# Maturing a nanobody against an acidic loop and its greasy neighbor

A glutamate on an exposed loop gives this site its character: it offers a negative charge right beside a hydrophobic patch, so a binder has to satisfy both. The loop belongs to a PD(D/E)XK endonuclease domain-containing protein from Natrialbaceae, and the sequence below may be one domain of it. The binder was a nanobody. All structures and outcomes here were computed by a model; none was measured in an assay.

Target: MPSHKSNKFGTAVEKRVVDKYRLELSRSPWHDALMQNGKPVEIKSTRLEHADGEAGNFKIYEKYHRKLRRHDGYYVFGVYRPSPFKILKLKRKHSSQLPRLSWHGGGSHRGTQQAKVSIGAIF

Starting nanobody: QVQLVESGGGLVQTGGSLRLSCAASGRTDIIKIVGWFRQAPGKEREFVSSIDLVFDVTFYANSVKGRFTISRDNAKNTVYLQMNSLKAEDTAVYYCAAIVSLNVNPRKAKYYNYWGQGTQVTVSS

Structure prediction before any mutation:
């Protein structure tokens, strides 16, 4: 299953990404959209900083990442500011071009490990 | 490998304006964030303002919001602090500083890798 876009900011970033990269929404367990050439795309977003000044980060799930890799897929990463809302920057990366991921267990999300990826590692 | 030089300090009356400049040289390509801090006699250095050069986002201390504006001129590798409606409490040595990494709180002096030597701003009635 793809990650849920449970808040208005994630939904807004998704819409902008779809428009900018001319994607077609096509939800499945491991991606959110397709490129025009049929390659799968997973859309990830985070805020630049939280209210306490801590930086945002992206969360990547191992099971879905490996499937995206097997299908030669892409991520689109977005960074936004919630107040006033603004999408600050977007970046598309091939799934093979992520920094080294440190997998952590213990999440209940579909029995898969996860990694936190810093904004600086992407941008 | 980065040098920062402040200029534009001086004496100004309450209600007046001043524009500080922070000229960067050396490895300016690695600079991610430029910030301004100030220190009054007997006080700790405090955050004033910063600009994130990657995401084009500005930050301000509450005490200066609405009065100070941070901006940049990339062609000149210079960041400016426009200070309007100056008050006596703005009197301080102003320091320019730079961060070369992301994912840090730009309001905290400890994350700034390079510092200028400071420029005095004095606000009198």
């Amino acid at each position: 299953m793809p990650s849920h876009k449970s808040n208005k900011f994630g939904t807004a970033v998704e819409k902008r990404v779809v428009d900018k990269y001319r994607l077609e929404l096509s939800r499945s367990p491991w991606h959110d959209a397709l490129m025009q050439n049929g390659k799968p795309v997973e859309i990830k977003s985070t805020r630049l900083e939280h209210a306490d000044g801590e930086a945002g980060n992206f969360k990547i799930y191992e099971k879905y990442h490996r499937k995206l890799r097997r299908h030669d897929g892409y991520y689109v990463f977005g960074v936004y500011r919630p107040s006033p809302f603004k999408i600050l920057k977007l970046k598309r990366k091939h799934s093979s071009q992520l920094p080294r991921l440190s997998w952590h267990g213990g999440g209940s999300h579909r029995g898969t490990q996860q990694a936190k990826v810093s904004i600086g590692a992407i941008f | 490998q980065v040098q920062l030089v402040e200029s534009g300090g001086g004496l100004v009356q309450t209600g007046g304006s001043l524009r500080l400049s922070c000229a960067a040289s050396g490895r300016t390509d690695i600079i991610k964030i430029v910030g301004w801090f100030r220190q009054a006699p007997g006080k700790e250095r405090e955050f004033v303002s910063s600009i994130d050069l990657v995401f084009d986002v500005t930050f301000y201390a509450n005490s200066v919001k609405g009065r100070f504006t941070i901006s940049r001129d990339n062609a000149k590798n210079t960041v400016y602090l426009q200070m309007n409606s100056l008050k006596a409490e703005d009197t301080a040595v102003y320091y320019c500083a730079a961060i070369v990494s992301l994912n840090v709180n730009p309001r905290k002096a400890k994350y700034y890798n390079y510092w200028g030597q400071g420029t005095q701003v004095t606000v009198s009635s």

Numbering ran sequentially along each chain, not by an antibody scheme. The glutamate is the target's Glu49. Next to it lay the patch, built from the target's Leu48, Val79, Leu88, Ile119 and Phe123. The nanobody reached the site with CDR2 and CDR3. Each mutant was compared with the template, meaning the best design so far.

## CDR2 over the hydrophobic patch

The opening mutant placed alanine at the binder's Phe55, whose ring covered the target's Leu48, Val79, Leu88, Lys89, Ile119 and Phe123. The predicted effect was strongly negative, and the template was kept. The model gave no reliable placement, so new contacts could not be read; alanine probably left too little side chain to cover the patch.

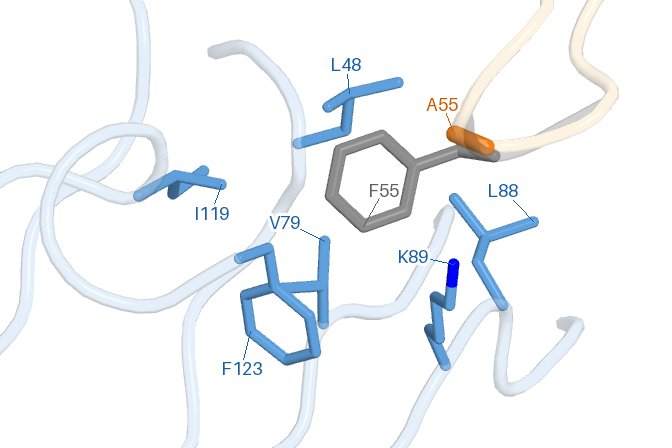
Alanine in place of the binder's Phe55 (old side chain gray, new one orange), laid onto the earlier pose, with the target's Leu48, Val79, Leu88, Lys89, Ile119 and Phe123 in blue. Only one of the repeated predictions is pictured each time, with dashes for its possible hydrogen bonds; the text counts only contacts that most of the models share.

The next mutant combined tryptophan in place of Phe55 with leucine in place of Phe59, a binder residue that rested against the target's Glu49. By the score it was far inferior to the template, which stayed in use. Again the pose was too uncertain to interpret. The larger ring may have been too bulky, but the two substitutions could not be separated.

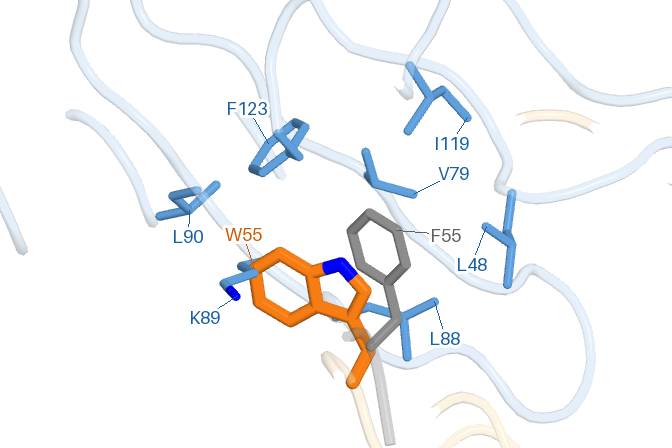
Tryptophan in place of the binder's Phe55, laid onto the earlier pose, with the target's Leu48, Val79, Leu88, Lys89, Leu90, Ile119 and Phe123.

Tryptophan at Phe55 was then paired with isoleucine at the binder's Val57, which touched the target's Leu48 and Leu88. Predicted binding was much weaker, and neither substitution was carried forward. No dependable contacts emerged. Both changes added bulk, which may have crowded the patch.

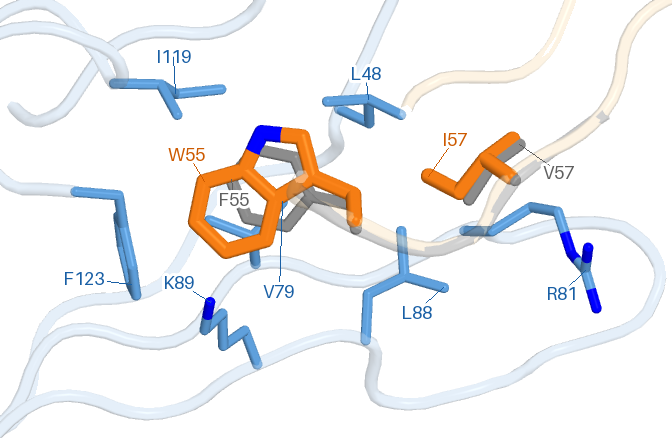
Tryptophan in place of Phe55 and isoleucine in place of Val57 on the binder, laid onto the earlier pose, with the target's Leu48, Val79, Arg81, Leu88, Lys89, Ile119 and Phe123.

Another mutant carried serine in place of Phe55, with the same six target residues at stake. It was far inferior by the score, and phenylalanine remained. The model could not settle the complex. Serine is small and polar, which likely suited a greasy surface poorly.

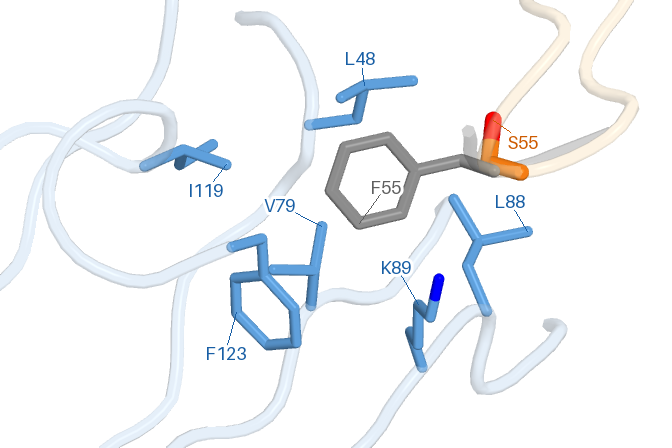
Serine in place of the binder's Phe55, laid onto the earlier pose, with the target's Leu48, Val79, Leu88, Lys89, Ile119 and Phe123.

## Phe59 and Arg107 beside Glu49

Two binder residues met the target's Glu49: Phe59 lay against it, and Arg107 formed a salt bridge with it. One mutant put leucine in place of Phe59 and lysine in place of Arg107. The predicted effect was strongly negative, so the template did not change. With no trustworthy pose, the contacts explained little. Lysine kept the positive charge, so the loss may reflect the missing aromatic ring, the different shape of lysine, or both.

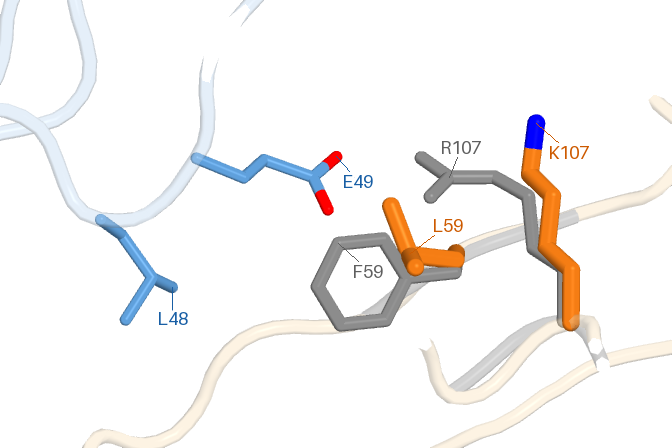
Leucine in place of Phe59 and lysine in place of Arg107 on the binder, laid onto the earlier pose, with the target's Leu48 and Glu49.

## Position 52 at the edge of CDR2

Asparagine replaced the binder's Asp52, which had no steady contact with the target. Predicted binding was much stronger, and this mutant became the template. Asn52 itself only grazed the target's Leu48. Elsewhere, the binder's Asn105 gained a hydrogen bond and packing with the target's Glu54, and the Arg107 side chain bonded to the backbone of the target's Ala51, while Asn103 lost a bond to the backbone of Ile119. Removing a negative charge near an acidic loop may have eased repulsion.

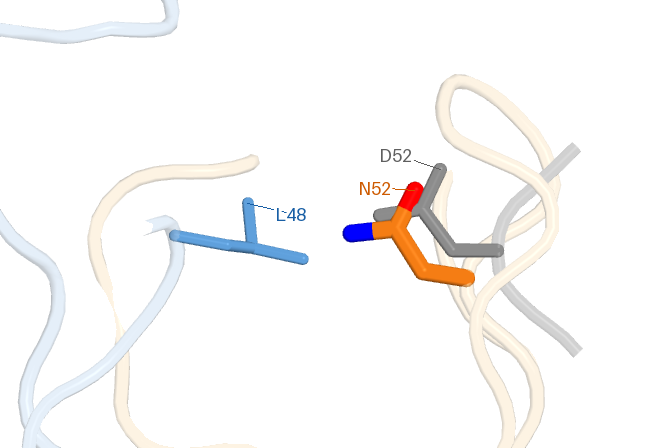
Asparagine in place of the binder's Asp52, with the target's Leu48.

## Val57 and Asn103, on either side of the site

The next mutant combined alanine in place of the binder's Val57 with aspartate in place of Asn103. Val57 touched the target's Leu48 and Leu88; the Asn103 side chain packed against Ser118 and made hydrogen bonds to it and to the backbone of Gly120. The mutant was superior by the score, and both substitutions entered the template. Ala57 made only light contact with Leu48, Arg81 and Leu88. Asp103 kept its earlier bonds and added one to the backbone of Ile119. The binder's Asn52 and Phe59 now packed against Leu48, and the Val54 backbone bonded to Lys89, though Arg107 lost its salt bridge with Glu49 and its bond to Ala51. The smaller alanine may have given its neighbors room, but the pair was never split, so neither substitution can claim the gain.

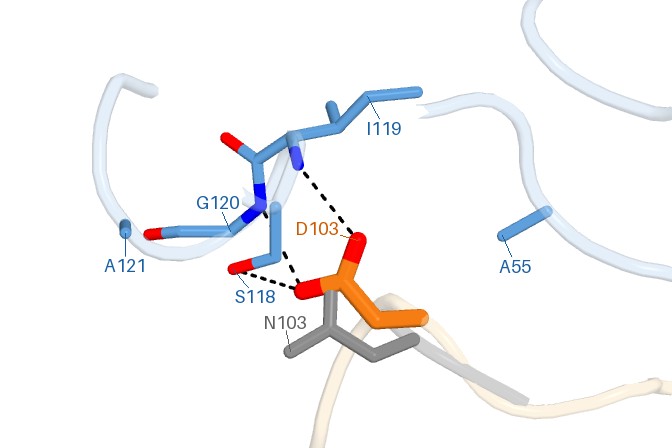
Aspartate in place of the binder's Asn103, with the target's Ala55, Ser118, Ile119, Gly120 and Ala121.

## Val104 and Ile30

Isoleucine took the place of the binder's Val104, which just brushed the target's Gly53. The predicted effect was neutral, and the template was retained. Ile104 brushed Gly53 in the same way, while the Val54 backbone lost its bond to Lys89. The two side chains are alike in character, which probably explains the small effect.

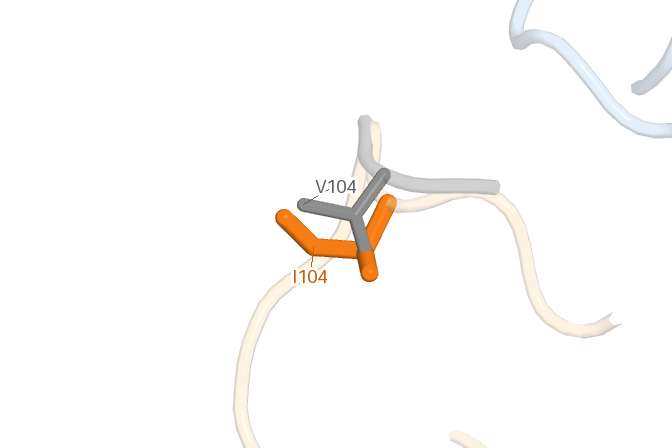
Isoleucine in place of the binder's Val104, with no target residue close enough to be drawn.

The same substitution was then joined by serine in place of Ile30, a CDR1 residue without steady target contact. By the score this mutant was on a par with the template, which again stayed. Ser30 made no steady contact either, and Ile104 still only skimmed Gly53. A salt bridge between the binder's Lys108 and the target's Glu54 disappeared. Position 30 probably lay too far out to matter much.

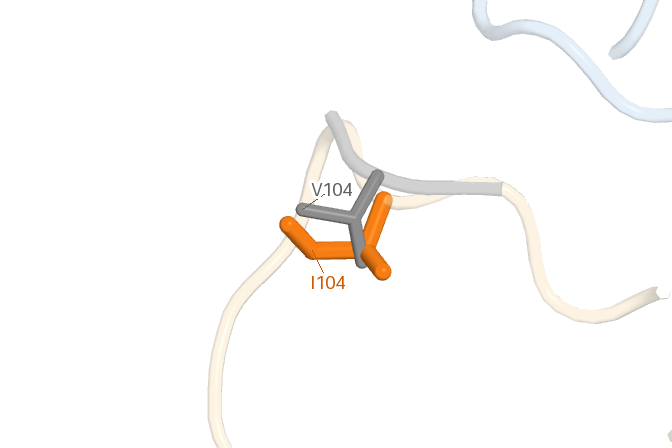
Isoleucine in place of the binder's Val104, from the mutant that also carried serine in place of Ile30, with no target residue close enough to be drawn.

## Phe59 between Leu48 and Glu49

Histidine was tried in place of the binder's Phe59, which by now packed against both Leu48 and Glu49 of the target. Predicted binding was weaker, and phenylalanine was kept. His59 gained a hydrogen bond to Glu49, and Arg107 regained its salt bridge there. However, contact between position 59 and Leu48 was lost, as were the packing of Asn52 on Leu48 and the contacts of Asn105 with Glu54. The more polar ring probably suited the greasy side of this spot less well.

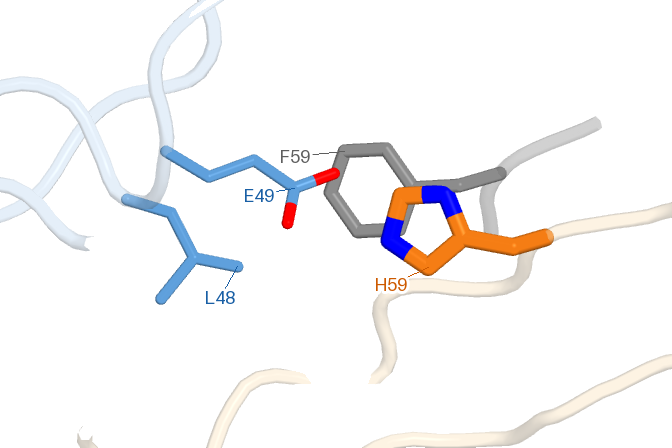
Histidine in place of the binder's Phe59, with the target's Leu48 and Glu49.

## Position 106 at the tip of CDR3

One mutant combined serine in place of the binder's Ile99, which had no steady target contact, with threonine in place of Pro106, which lay against the target's Glu49. The predicted effect was positive, and both substitutions joined the template. Ser99 still touched nothing steadily. Thr106 packed against Glu49, made a side-chain hydrogen bond to it, and paired backbone to backbone with Gly53. Val104 paired likewise with Ala55, and Arg107 again bonded to the backbone of Ala51 and now packed against the target's Asp52. Bonds from Val54 to Lys89 and from Lys108 to Glu54 were lost. Threonine's hydroxyl, which proline lacks, probably helped, though this mutant alone could not divide the credit.

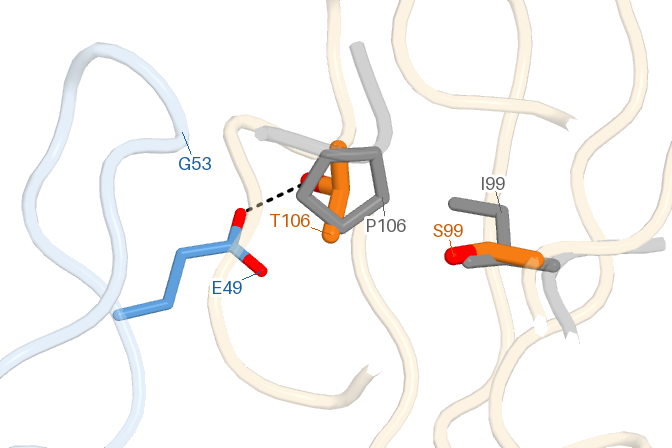
Threonine in place of Pro106 and serine in place of Ile99 on the binder, with the target's Glu49 and Gly53.

Proline was then put in place of Thr106, with Ser99 left as it was. This mutant was inferior by the score, so threonine stayed. Pro106 merely grazed Gly53, and all of threonine's bonds were gone. Val104 lost its pairing with Ala55, and Asn52 its packing on Leu48, while Val54 regained its bond to Lys89. This comparison isolated position 106: with Ser99 present, threonine was predicted to be better than proline, probably because it could hydrogen bond where proline could not.

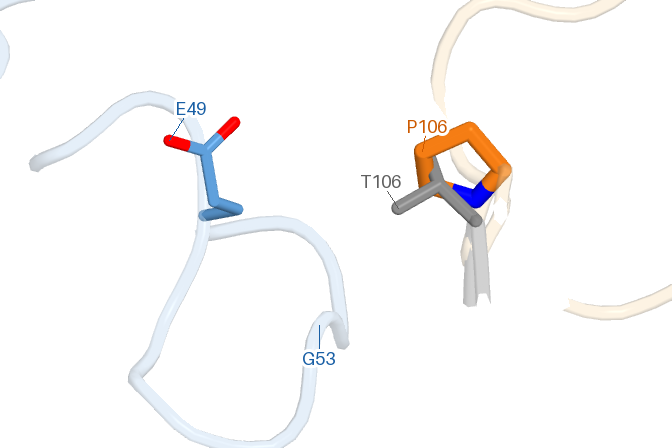
Proline in place of the binder's Thr106, with the target's Glu49 and Gly53.

## Leu102 against the helix

Phenylalanine replaced the binder's Leu102, which packed on the target's Gly120. Predicted binding was weaker, and leucine was kept. Phe102 reached both Ile119 and Gly120, and Ala57 packed on Leu88, yet the neighboring Asp103 lost its hydrogen bond to Ser118. The bulkier ring may have disturbed that neighbor.

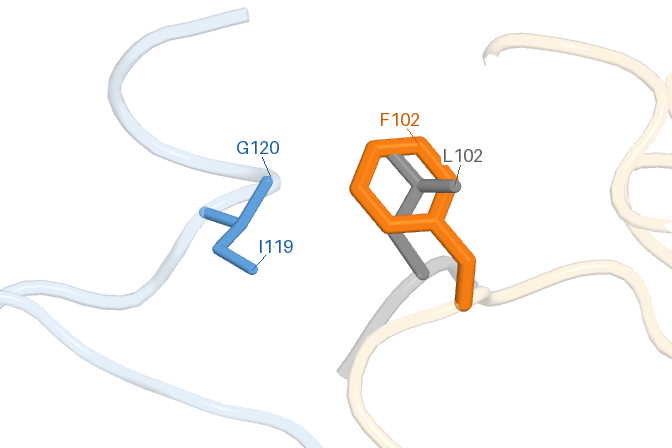
Phenylalanine in place of the binder's Leu102, with the target's Ile119 and Gly120.

## Positions 52 and 107 together

Glutamine in place of the binder's Asn52 was combined with asparagine in place of Arg107. Asn52 packed on the target's Leu48; Arg107 bonded to the backbone of Ala51 and lay against Asp52 and Gly53. The predicted effect was strongly negative, and neither substitution was adopted. Neither new residue held a steady contact. Leu102 and Asp103 gained packing on Ile119, but Asn105 lost its contacts with Glu54 and Val104 its pairing with Ala55. Asparagine is shorter than arginine and uncharged, which probably hurt beside an acidic loop, though the share of each substitution remained unknown.

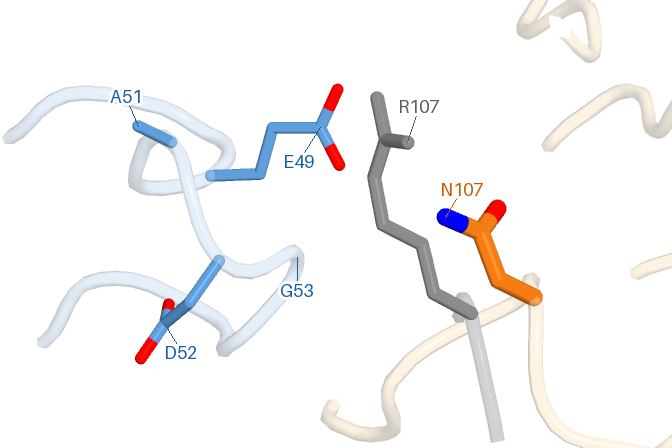
Asparagine in place of the binder's Arg107, with the target's Glu49, Ala51, Asp52 and Gly53.

## Positions 102 and 106 together

Phenylalanine in place of Leu102 returned, now with arginine in place of Thr106. Leu102 packed on Gly120, while Thr106 held Glu49 and Gly53. The mutant was far inferior by the score, and the template stood. Phe102 again packed on Ile119 and Gly120, and Arg106 formed a salt bridge with Glu49. The backbone pairings of position 106 with Gly53 and of Val104 with Ala55 were lost, as was Asp103's bond to Ser118. The new charge pair apparently did not make up for these losses.

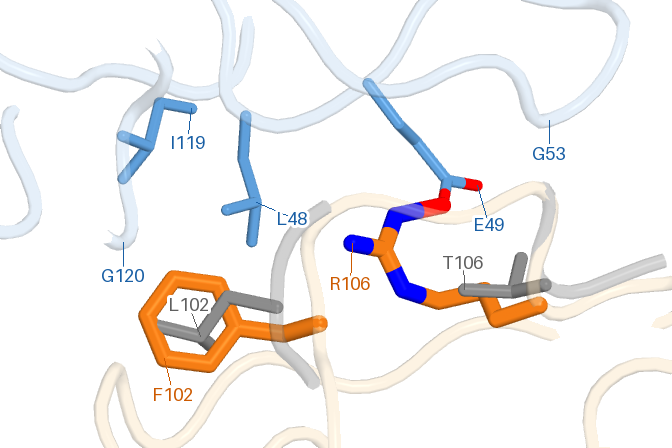
Phenylalanine in place of Leu102 and arginine in place of Thr106 on the binder, with the target's Leu48, Glu49, Gly53, Ile119 and Gly120.

## The complete interface

The overall best design was therefore the template carrying Asn52, Ala57, Ser99, Asp103 and Thr106. Its predicted binding was much stronger than that of the starting nanobody.

Final nanobody: QVQLVESGGGLVQTGGSLRLSCAASGRTDIIKIVGWFRQAPGKEREFVSSINLVFDATFYANSVKGRFTISRDNAKNTVYLQMNSLKAEDTAVYYCAASVSLDVNTRKAKYYNYWGQGTQVTVSS

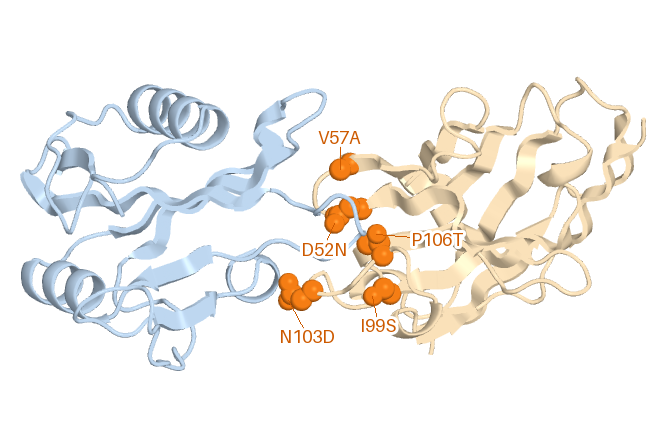
The whole final complex, with the target in pale blue, the binder in pale orange, and the side chains that differ from the start as orange spheres.

The predictions favored a binder that covered the target's hydrophobic patch and met its acidic loop with hydrogen bonds and a positive charge. At binder position 55, phenylalanine was the choice: alanine and serine each failed badly alone, while tryptophan failed only in company. Position 59 also favored phenylalanine, since histidine alone was worse; leucine there was never tested alone.

Position 52 favored asparagine over aspartate, so a negative charge there was best avoided. Position 102 favored leucine over phenylalanine. At position 106, threonine was preferred to proline, and arginine looked unpromising, although it was tried only alongside Phe102. Arginine at 107 seemed worth keeping, but lysine and asparagine were tested there only with other changes.

Alanine at 57 and aspartate at 103 were favored as a pair, with their separate merits unresolved. The contribution of serine at 99 also stayed open. Positions 30 and 104 appeared tolerant of the changes tried, and so offered little to gain. The broader caution was that one new bond to Glu49 did not guarantee stronger predicted binding when it cost packing on Leu48 or backbone pairing along the loop.